The target was ZnuC, the ATP-binding protein of a bacterial high-affinity zinc uptake system: MSNAISIQDLHVSYYGNEAVKGVSLSIDTGNLVGIIGPNGAGKSTLLKSMLNLIPLDKGNVKILGQKVKDVRKKIAYVPQRNDIDWDFPITVLDAVLIGTYPNLSIFKRPGKKEKEWAYECLQRVGMEDFSKRQIGELSGGQQQRVFLARALAQRAEIFFLDEPFVGVDVTSEETIVKILKELCWQGKTVMVVHHDLSKATSYFNKLILLNKELISYGSTTEVFQSTVIEKAYQGQFAFLTEMGV

The starting binder was a nanobody, numbered sequentially along its chain: EVQLLESGGGLVQPGGSLRLSCAASGFIIEGGFMSWVRQAPGKGPEWVSGILGYGWTKYYARSVKGRFTISRDNSKNTLYLQMNSLRAEDTAVYYCARWNPFFFKKFLEFLLEYRGQGTLVTVSS

Predicted structure:
């Protein structure tokens, strides 16, 4: 049993508004983990803090037993689509090719081997015929498949995906989920921020239920029970009902 | 030790030209994604142009395409930006940078692996 991610007493704020409040948890390797909870629960903040992309108020994060900065090459990240500048003038193949760069030594140049691997990653996500297209010309589902291919090109051990299915067609969603499950079957670890409860049980074998605090963590069957889910969503449902929306 | 040293900035009239240079040491510039990034007074950083490693593919922001040309001299480990048809809105501190290739709007500064101290370009009558 190997520990992939260890979080101890994590606190994160935006200008005095606490978004993550004292979260502690430990995630073993080989799991496909869904981070769920209501809007404003701190899901993306938790994920970004695990990646050291935002400053922490308190707490400690270890990945594969090490500080994030010491294992960045083993970590792949697929951000929310809204965080990306889709007007950036880059081709599909070049976007995926850049995924190979973390593993190059500072004295090596990317070459034919890296291009061939990038193309192979595109084939895996079904986007090989689009290699010369500008990434901004693609549908949302196609864009997400390209960014998954870029993550695959890195040959990472741990994958973080932030709302990867928002604005994505059903066929692309099914393709992405299949690849994530295959990664976990191969012993990789995958963390997904996911807001739609309707498919959580079919996608993830573990769930983190968050509402600024850790409400529950465990197997999907243990967490995805009405009494447990209601603890995180009850205030939000009541709030919406009171406002008449 | 990684260092990036920009030079070639100065005062120029609208319509004029400047050539910026960035001398790199401690790494090989063709092994990464090298860029010019600029920051106008009171504004956030703006990516201007980049050159992808071994393939020599060059990229330009829409605001500068057709006016600016990025290049590099691998024997001198030096990146260049030729700026023609300069406009007042091109006034900024120009940084040479090597960066992580995540093109996040909000995280641009965080994703810069290395950058120099910059060179000031002022376009004014």
């Amino acid at each position: 049993m190997s520990n992939a991610i260890s979080i101890q007493d994590l606190h994160v704020s935006y200008y005095g508004n606490e978004a993550v409040k004292g979260v502690s948890l430990s995630i073993d390797t080989g799991n496909l983990v869904g981070i769920i909870g209501p809007n404003g629960a701190g899901k993306s903040t938790l994920l970004k803090s695990m990646l050291n992309l935002i400053p922490l108020d308190k707490g400690n994060v270890k990945i594969l037993g090490q500080k994030v900065k010491d294992v960045r090459k083993k970590i792949a990240y697929v951000p929310q689509r809204n965080d990306i500048d889709w007007d950036f003038p880059i081709t599909v193949l070049d976007a995926v090719l850049i995924g190979t760069y973390p593993n190059l030594s500072i004295f090596k140049r990317p070459g034919k081997k890296e291009k061939e691997w990038a193309y192979e990653c595109l084939q895996r996500v079904g986007m090989e015929d689009f290699s010369k297209r500008q990434i901004g010309e693609l549908s949302g589902g196609q864009q997400q498949r390209v960014f998954l291919a870029r993550a695959l090109a890195q040959r990472a051990e741990i994958f973080f995906l932030d709302e990867p299915f928002v604005g994505v067609d059903v066929t692309s969603e099914e393709t992405i989920v299949k690849i994530l499950k295959e990664l976990c079957w191969q012993g990789k670890t995958v963390m997904v921020v996911h807001h739609d409860l309707s498919k959580a049980t079919s996608y993830f074998n573990k769930l983190i239920l968050l509402n600024k605090e850790l409400i529950s963590y465990g197997s999907t069957t243990e967490v995805f029970q009405s009494t447990v889910i209601e603890k995180a969503y009850q205030g939000q449902f009541a709030f919406l009902t009171e406002m008449g929306v | 030790e990684v260092q990036l040293l920009e030079s070639g900035g100065g005062l120029v009239q609208p319509g004029g030209s400047l050539r910026l240079s960035c001398a790199a040491s401690g790494f090989i510039i063709e092994g990464g994604f090298m860029s010019w990034v600029r920051q106008a007074p009171g504004k956030g950083p703006e990516w201007v142009s980049g050159i992808l490693g071994y393939g020599w593919t060059k990229y330009y922001a829409r605001s500068v395409k057709g006016r600016f040309t990025i290049s590099r001299d691998n024997s001198k480990n030096t990146l260049y930006l030729q700026m023609n048809s300069l406009r007042a809105e091109d006034t900024a501190v120009y940084y040479c940078a090597r960066w992580n290739p995540f093109f996040f709007k909000k995280f641009l500064e965080f994703l810069l692996e290395y950058r120099g101290q910059g060179t000031l370009v002022t376009v004014s009558s």

Every structure and effect described here was computed, and none was measured.

The first mutant of the binder carried Glu30→Gln/Thr57→Ile/Phe103→His. Glu30 had formed a salt bridge with target Arg109, and Thr57 had grazed target Asp94. Phe103 had lain against target Phe88, Ile90 and Ile98, its backbone hydrogen-bonded to that of Asp85. By prediction, the swaps strongly disfavored complex formation. No reliable pose emerged, perhaps because a charge pair and a hydrophobic anchor were weakened together. The starting design remained the template, the best design so far and the parent of the next mutant.

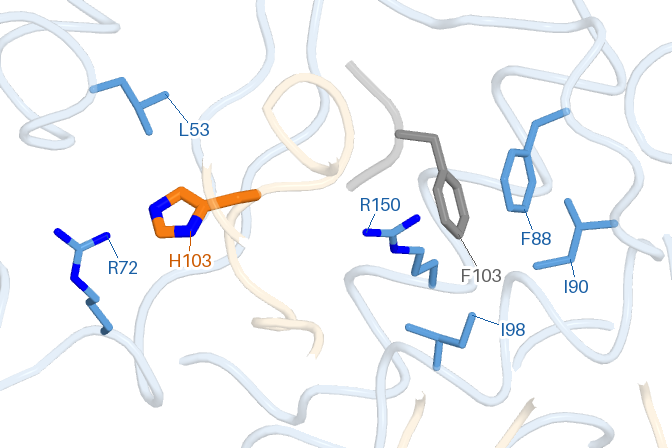
Phe103→His is overlaid on the earlier pose near target Phe88, Ile90 and Ile98, with the old side chain gray, the new orange and target residues blue. Dashes in these pictures mark polar contacts in a single prediction; the text follows the consensus of the predictions, so the two can differ.

In Gly55→Ser/Thr57→Ser/Leu108→Phe/Leu112→Phe, only Thr57 of the replaced residues had reached the target, lightly, at Asp94. The predicted binding verdict was favorable, and this mutant became the template. Both CDR2 serines hydrogen-bonded to target Asp94, while neither phenylalanine made steady contact. Small hydroxyl donors suit a carboxylate and plausibly helped, although no swap was tested alone.

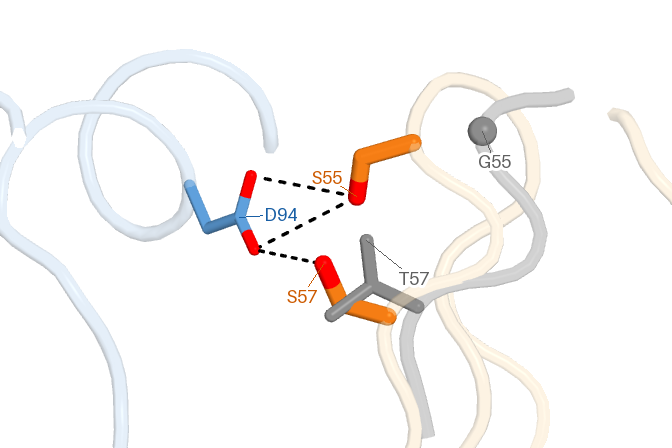
Gly55→Ser and Thr57→Ser are shown with target Asp94.

Next came Glu30→Asp/Leu52→Val/Phe102→Leu. Glu30 had paired with target Arg109, Leu52 had rested on target Asp94 and Ile98, and Phe102 had brushed target Arg150. The model expected binding to rise, and all three swaps were kept. Asp30 preserved the salt bridge, Val52 retained only the Asp94 contact, and Leu102 remained marginal. Binder Ile28 lost touch with target Lys108. These contacts did not explain the gain.

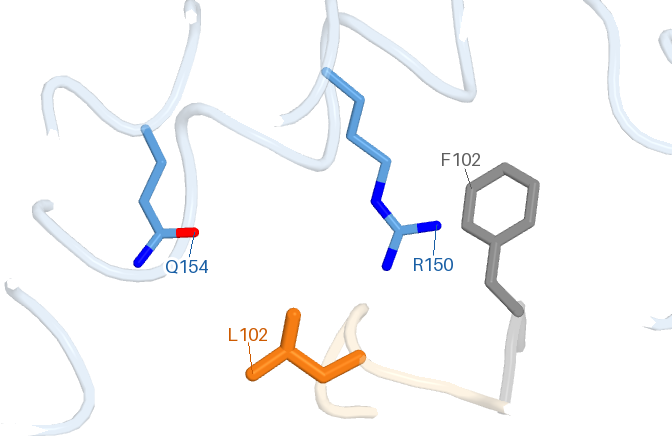
Phe102→Leu appears near target Arg150 and Gln154, with the old binder overlaid on the new pose.

Gly32→Met/Tyr54→Asn/Ser55→Thr altered CDR1 and CDR2. Gly32 had grazed target Tyr101, Tyr54 had nestled among target Leu97, Pro110, Gly111, Lys112 and Lys115, and Ser55 had bonded to target Asp94. Introduced into the template, the swaps produced a large predicted loss in binding. The mutant could not be placed with confidence. Asparagine may have been too small to replace the ring, or methionine too bulky for a glycine site.

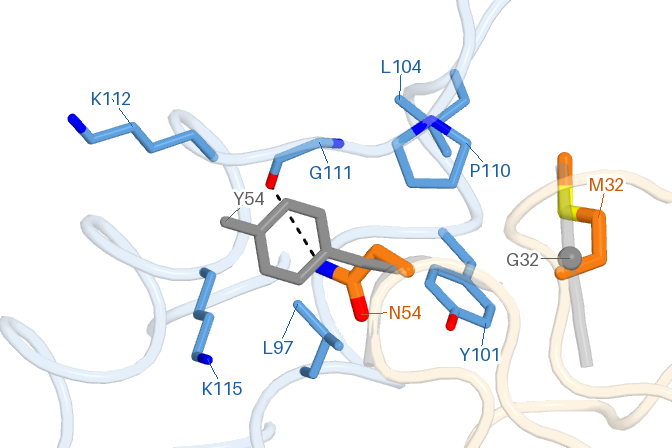
Tyr54→Asn and Gly32→Met are shown with target Tyr101, Pro110 and Lys115.

Before Asp30→Trp/Phe33→Gln/Ser57→Asn, Asp30 had paired with target Arg109, Phe33 had covered target Phe88 and Ile98, and Ser57 had bonded to target Asp94. The swaps were expected to lower affinity sharply. No dependable pose remained, probably reflecting the removal of a charge together with the arrival of a polar amide at a hydrophobic patch.

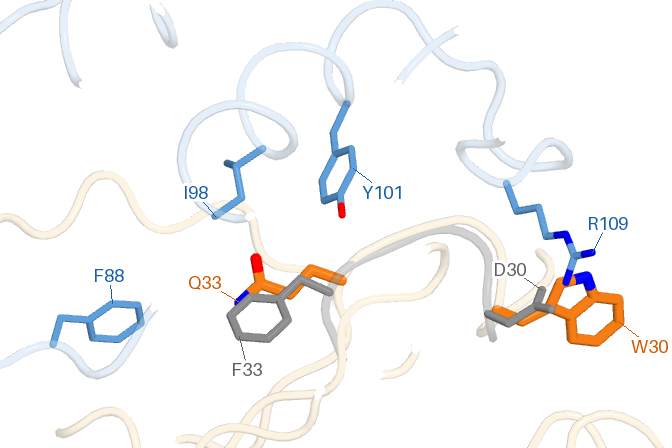
Phe33→Gln and Asp30→Trp appear with target Phe88, Ile98 and Arg109.

Tyr54→Asp/Ser55→Thr/Phe108→Leu replaced the ring beside target Pro110, a serine bonded to target Asp94, and a residue without steady contact. The combination likely disfavored complex formation. Thr55 kept the hydrogen bond, and Asp54 gained one to target Tyr101, but of the tyrosine's packing partners only Pro110 remained. Broad aromatic contact seemed worth more than the new polar bond.

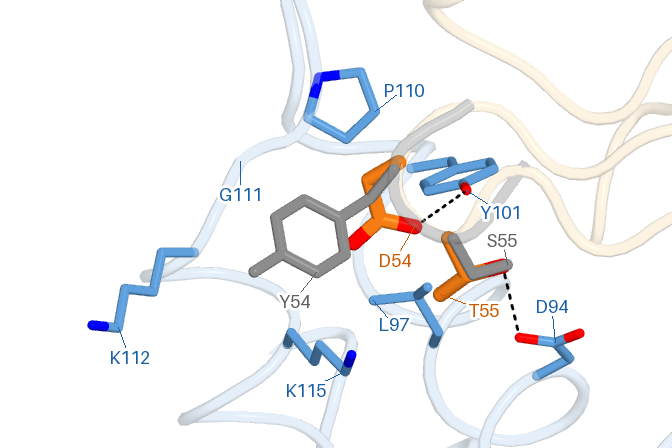
Tyr54→Asp and Ser55→Thr are shown with target Asp94, Tyr101 and Pro110.

Gly31→Asp/Tyr59→Ser/Lys106→Ile/Phe107→Tyr spanned all three loops. Tyr59 had lain along target Pro89 and Ile90, hydrogen-bonding to Thr91 and Asp94. Gly31 had skimmed target Lys108 to Pro110, Lys106 had bonded to target Tyr15, and Phe107 had met target Leu53. The computed verdict was strongly unfavorable, with no trustworthy pose. One possible cause was that serine kept the hydroxyl of tyrosine but lacked its reach and packing surface.

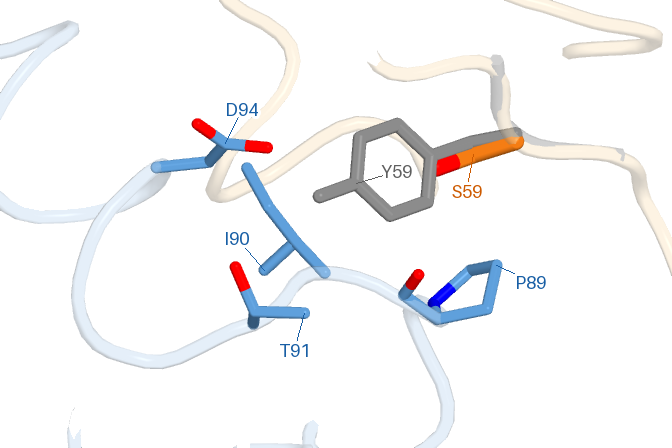
Tyr59→Ser is overlaid on the earlier pose beside target Pro89, Ile90, Thr91 and Asp94.

In Gly26→Gln/Pro101→Arg/Phe104→Leu, the glycine had grazed target Ile106 and Phe107. The proline had touched target Ile98 and bonded through its backbone to Arg150, and the phenylalanine had covered target Tyr77 and Pro79. The model expected binding to hold, and the template was unchanged. Gln26 stayed peripheral, Arg101 bonded to the backbone of target Arg72 and Ile75, and Leu104 kept only Pro79. Neighboring binder residues gained contacts, with Leu102 taking over the Arg150 bond, so gains and losses may have canceled.

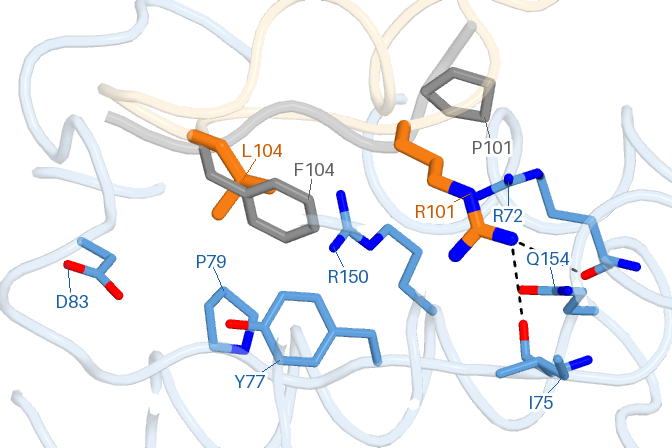
Pro101→Arg and Phe104→Leu appear with target Arg72, Ile75, Tyr77 and Pro79.

The next mutant carried Phe33→Glu/Ser55→Arg/Tyr59→His/Phe108→Tyr. Phe33 had contacted target Phe88 and Ile98, Ser55 and Tyr59 had shared target Asp94, and Phe108 had lacked a steady partner. Placed in the template, these swaps produced a large modelled loss in binding, and no pose was convincing. A carboxylate facing hydrophobic residues was probably costly, and the bonds around Asp94 may also have suffered.

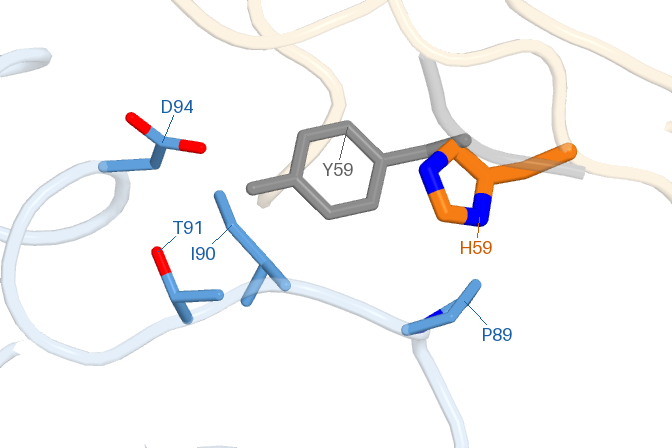
Tyr59→His is shown with target Pro89, Ile90, Thr91 and Asp94.

Phe104→Gly/Glu109→Gly/Leu111→Glu lay wholly in CDR3. Of the three residues, only Phe104 had made steady contacts, with target Tyr77 and Pro79. The swaps were expected to raise affinity, and the mutant became the template. The pose shifted, and the Gly109 backbone bonded to target Arg150, while Gly104 and Glu111 had no lasting partners. Binder Leu102 and Phe103 reached target Arg72, and binder Phe108 met target Phe88, although binder Pro101 left target Ile98. The glycines may have freed the loop to settle differently.

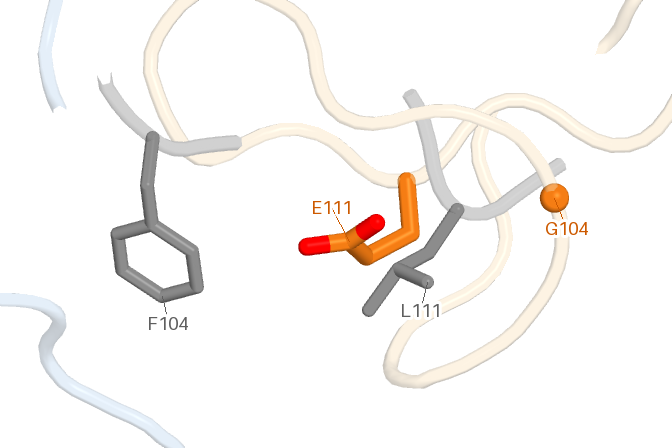
Phe104→Gly and Leu111→Glu are shown with the old binder overlaid on the new pose and no target residue near enough to draw.

Before Gly32→Tyr/Gly53→Val/Pro101→Met, Gly32 had brushed target Tyr101, the Gly53 backbone had bonded to that same residue, and Pro101 had rested on target Pro102. The swaps were predicted to disfavor complex formation strongly. Tyr32 bonded to the backbone of target Ile106, Val53 added target Pro110, and Met101 spread over target Ile98, Tyr101 and Pro102. However, binder Ile28 lost its backbone bond to target Ile106, and binder Trp99 left target Ile98. The added bulk apparently displaced better contacts than it supplied.

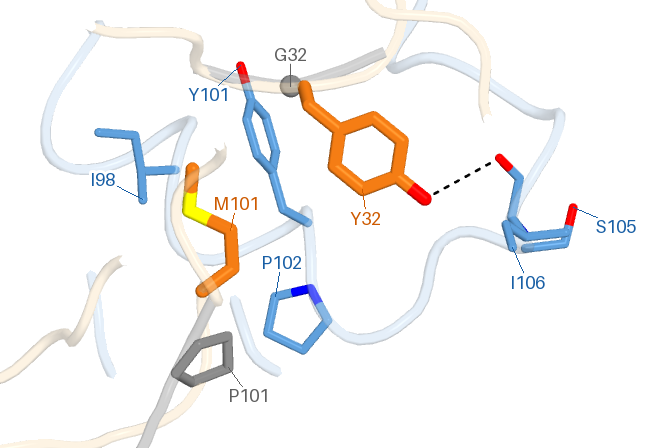
Pro101→Met and Gly32→Tyr appear near target Ile98, Tyr101 and Ile106, with the old binder overlaid on the new pose.

Phe27→Asn/Phe103→Trp/Phe108→Tyr replaced rings that had touched, respectively, target Ile106, target Arg72, and target Asp85, Phe88 and Ile90. The predicted verdict was unfavorable. Trp103 added target Leu51, Leu53 and Tyr77, but Asn27 made only glancing contact, Tyr108 disengaged, and binder Ile28 again lost its backbone bond. Those losses probably outweighed the tryptophan's wider reach.

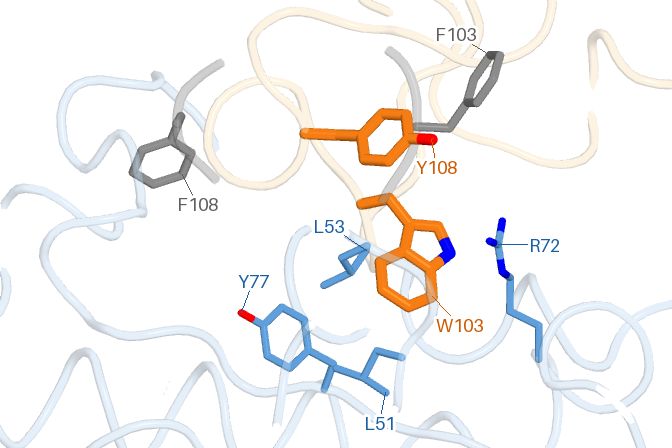
Phe108→Tyr and Phe103→Trp appear with target Leu51, Leu53, Arg72 and Tyr77, the old binder overlaid on the new pose.

In Tyr54→Glu/Lys106→Ala/Gly109→Trp, the tyrosine had covered target Pro110 to Lys112 and Lys115, the lysine had formed a salt bridge with target Asp83, and the glycine had bonded to target Arg150. The model expected binding to fall steeply. Glu54 kept the ring's partners except Lys112, Ala106 could not form the salt bridge, and Trp109 made no steady contact. Each loss may have contributed.

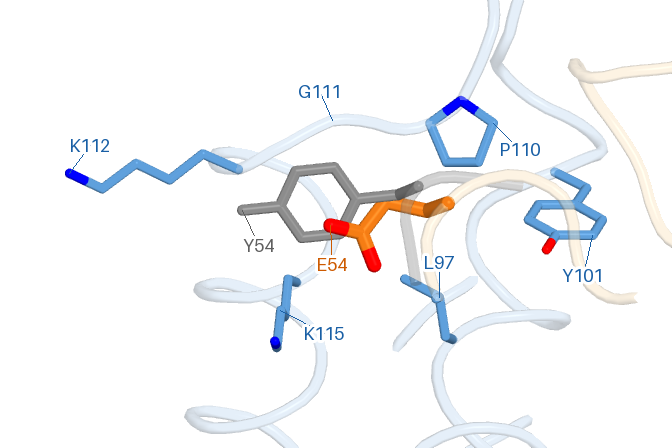
Tyr54→Glu is shown with target Pro110, Gly111, Lys112 and Lys115.

Phe27→Tyr/Tyr59→Glu/Pro101→Gln changed the residues facing target Ile106, target Pro89 to Thr91 and Asp94, and target Pro102, respectively. In the template, the swaps produced a large computed loss in binding and left no reliable pose. Glutamate at position 59 may have repelled target Asp94, to which tyrosine had offered a hydrogen bond.

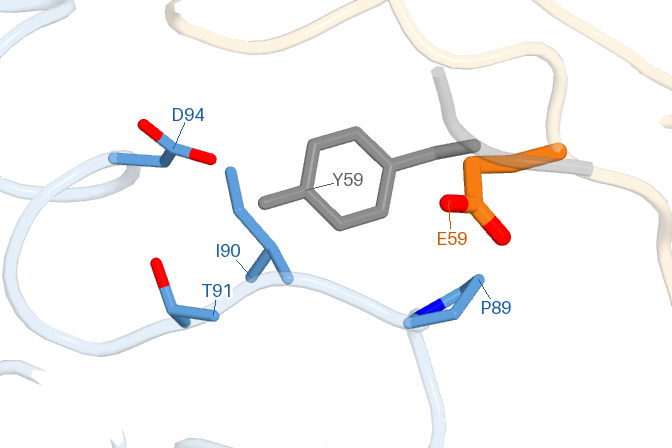
Tyr59→Glu appears with target Pro89, Ile90, Thr91 and Asp94.

Asp30→Glu/Gly53→Gln/Gly109→Ala replaced the partner of target Arg109 and the glycines whose backbones had bonded to target Tyr101 and Arg150. The swaps were expected to lower affinity. Glu30 kept the salt bridge, and Gln53 kept its bond while adding target Pro110, but Ala109 lost the Arg150 bond. This suggested that even a methyl group was unwelcome at binder position 109.

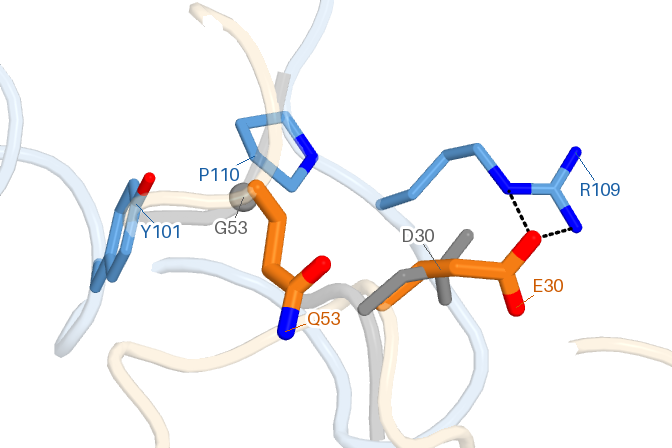
Gly53→Gln and Asp30→Glu are shown with target Tyr101, Arg109 and Pro110.

Gly32→Pro/Gly53→Pro/Gly109→His replaced the two glycines beside target Tyr101 and the one bonded to target Arg150. The set likely disfavored complex formation. Pro32, Pro53 and His109 met target Tyr101, Pro110 and Asp85, respectively, and binder Arg98 bonded to Tyr101. Yet the backbone bonds from positions 53 and 109 vanished, and binder Phe103 left target Arg72. The new contacts seemingly failed to compensate.

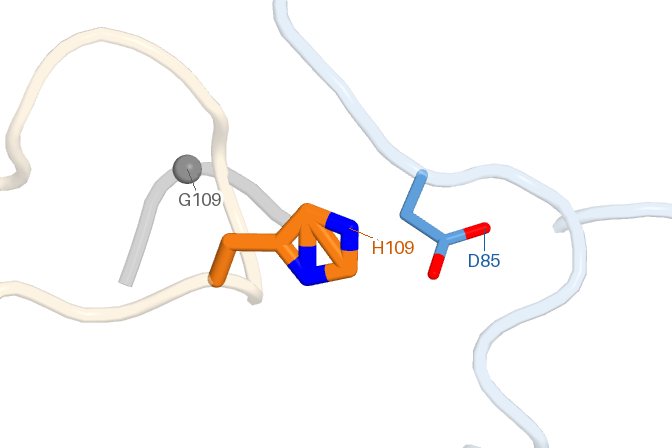
Gly109→His appears beside target Asp85, with the old binder overlaid on the new pose.

The best design overall was therefore the template that combined Gly55→Ser/Thr57→Ser/Leu108→Phe/Leu112→Phe, Glu30→Asp/Leu52→Val/Phe102→Leu and Phe104→Gly/Glu109→Gly/Leu111→Glu. It was predicted to bind far better than the start, with moderate confidence in its interface.

Its sequence was: EVQLLESGGGLVQPGGSLRLSCAASGFIIDGGFMSWVRQAPGKGPEWVSGIVGYSWSKYYARSVKGRFTISRDNSKNTLYLQMNSLRAEDTAVYYCARWNPLFGKKFFGFEFEYRGQGTLVTVSS

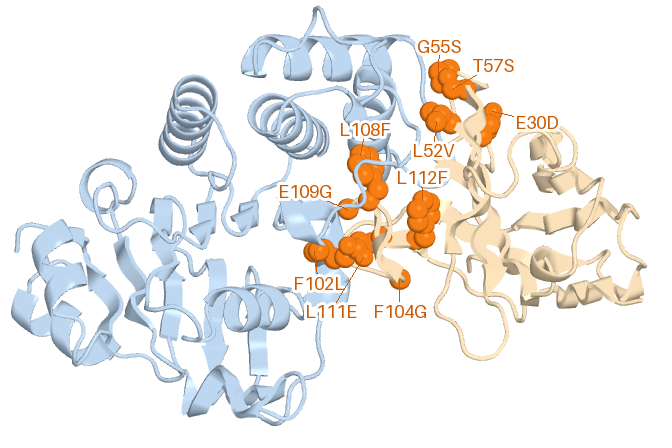
The final complex is shown with the target pale blue, the binder pale orange and side chains that differ from the start as orange spheres.

Because swaps always came in groups, the preferences of single positions remained inferences. The predictions favored a binder that covered the target's hydrophobic Phe88, Pro89, Ile90 and Ile98 with aromatic side chains, here Phe33, Trp47, Tyr59, Trp99, Phe108 and Phe110. They also favored hydroxyls at binder positions 55, 57 and 59 around target Asp94, tyrosine at 54 against target Pro110, an acid at 30 opposite target Arg109, and lysine at 106 opposite target Asp83. Backbone bonds from binder Ile28, Gly53 and Gly109 appeared worth preserving. The changes to avoid were trading interface rings for small or charged side chains, and enlarging the binder's glycines at 32, 53 and 109, even where the larger residue added contacts.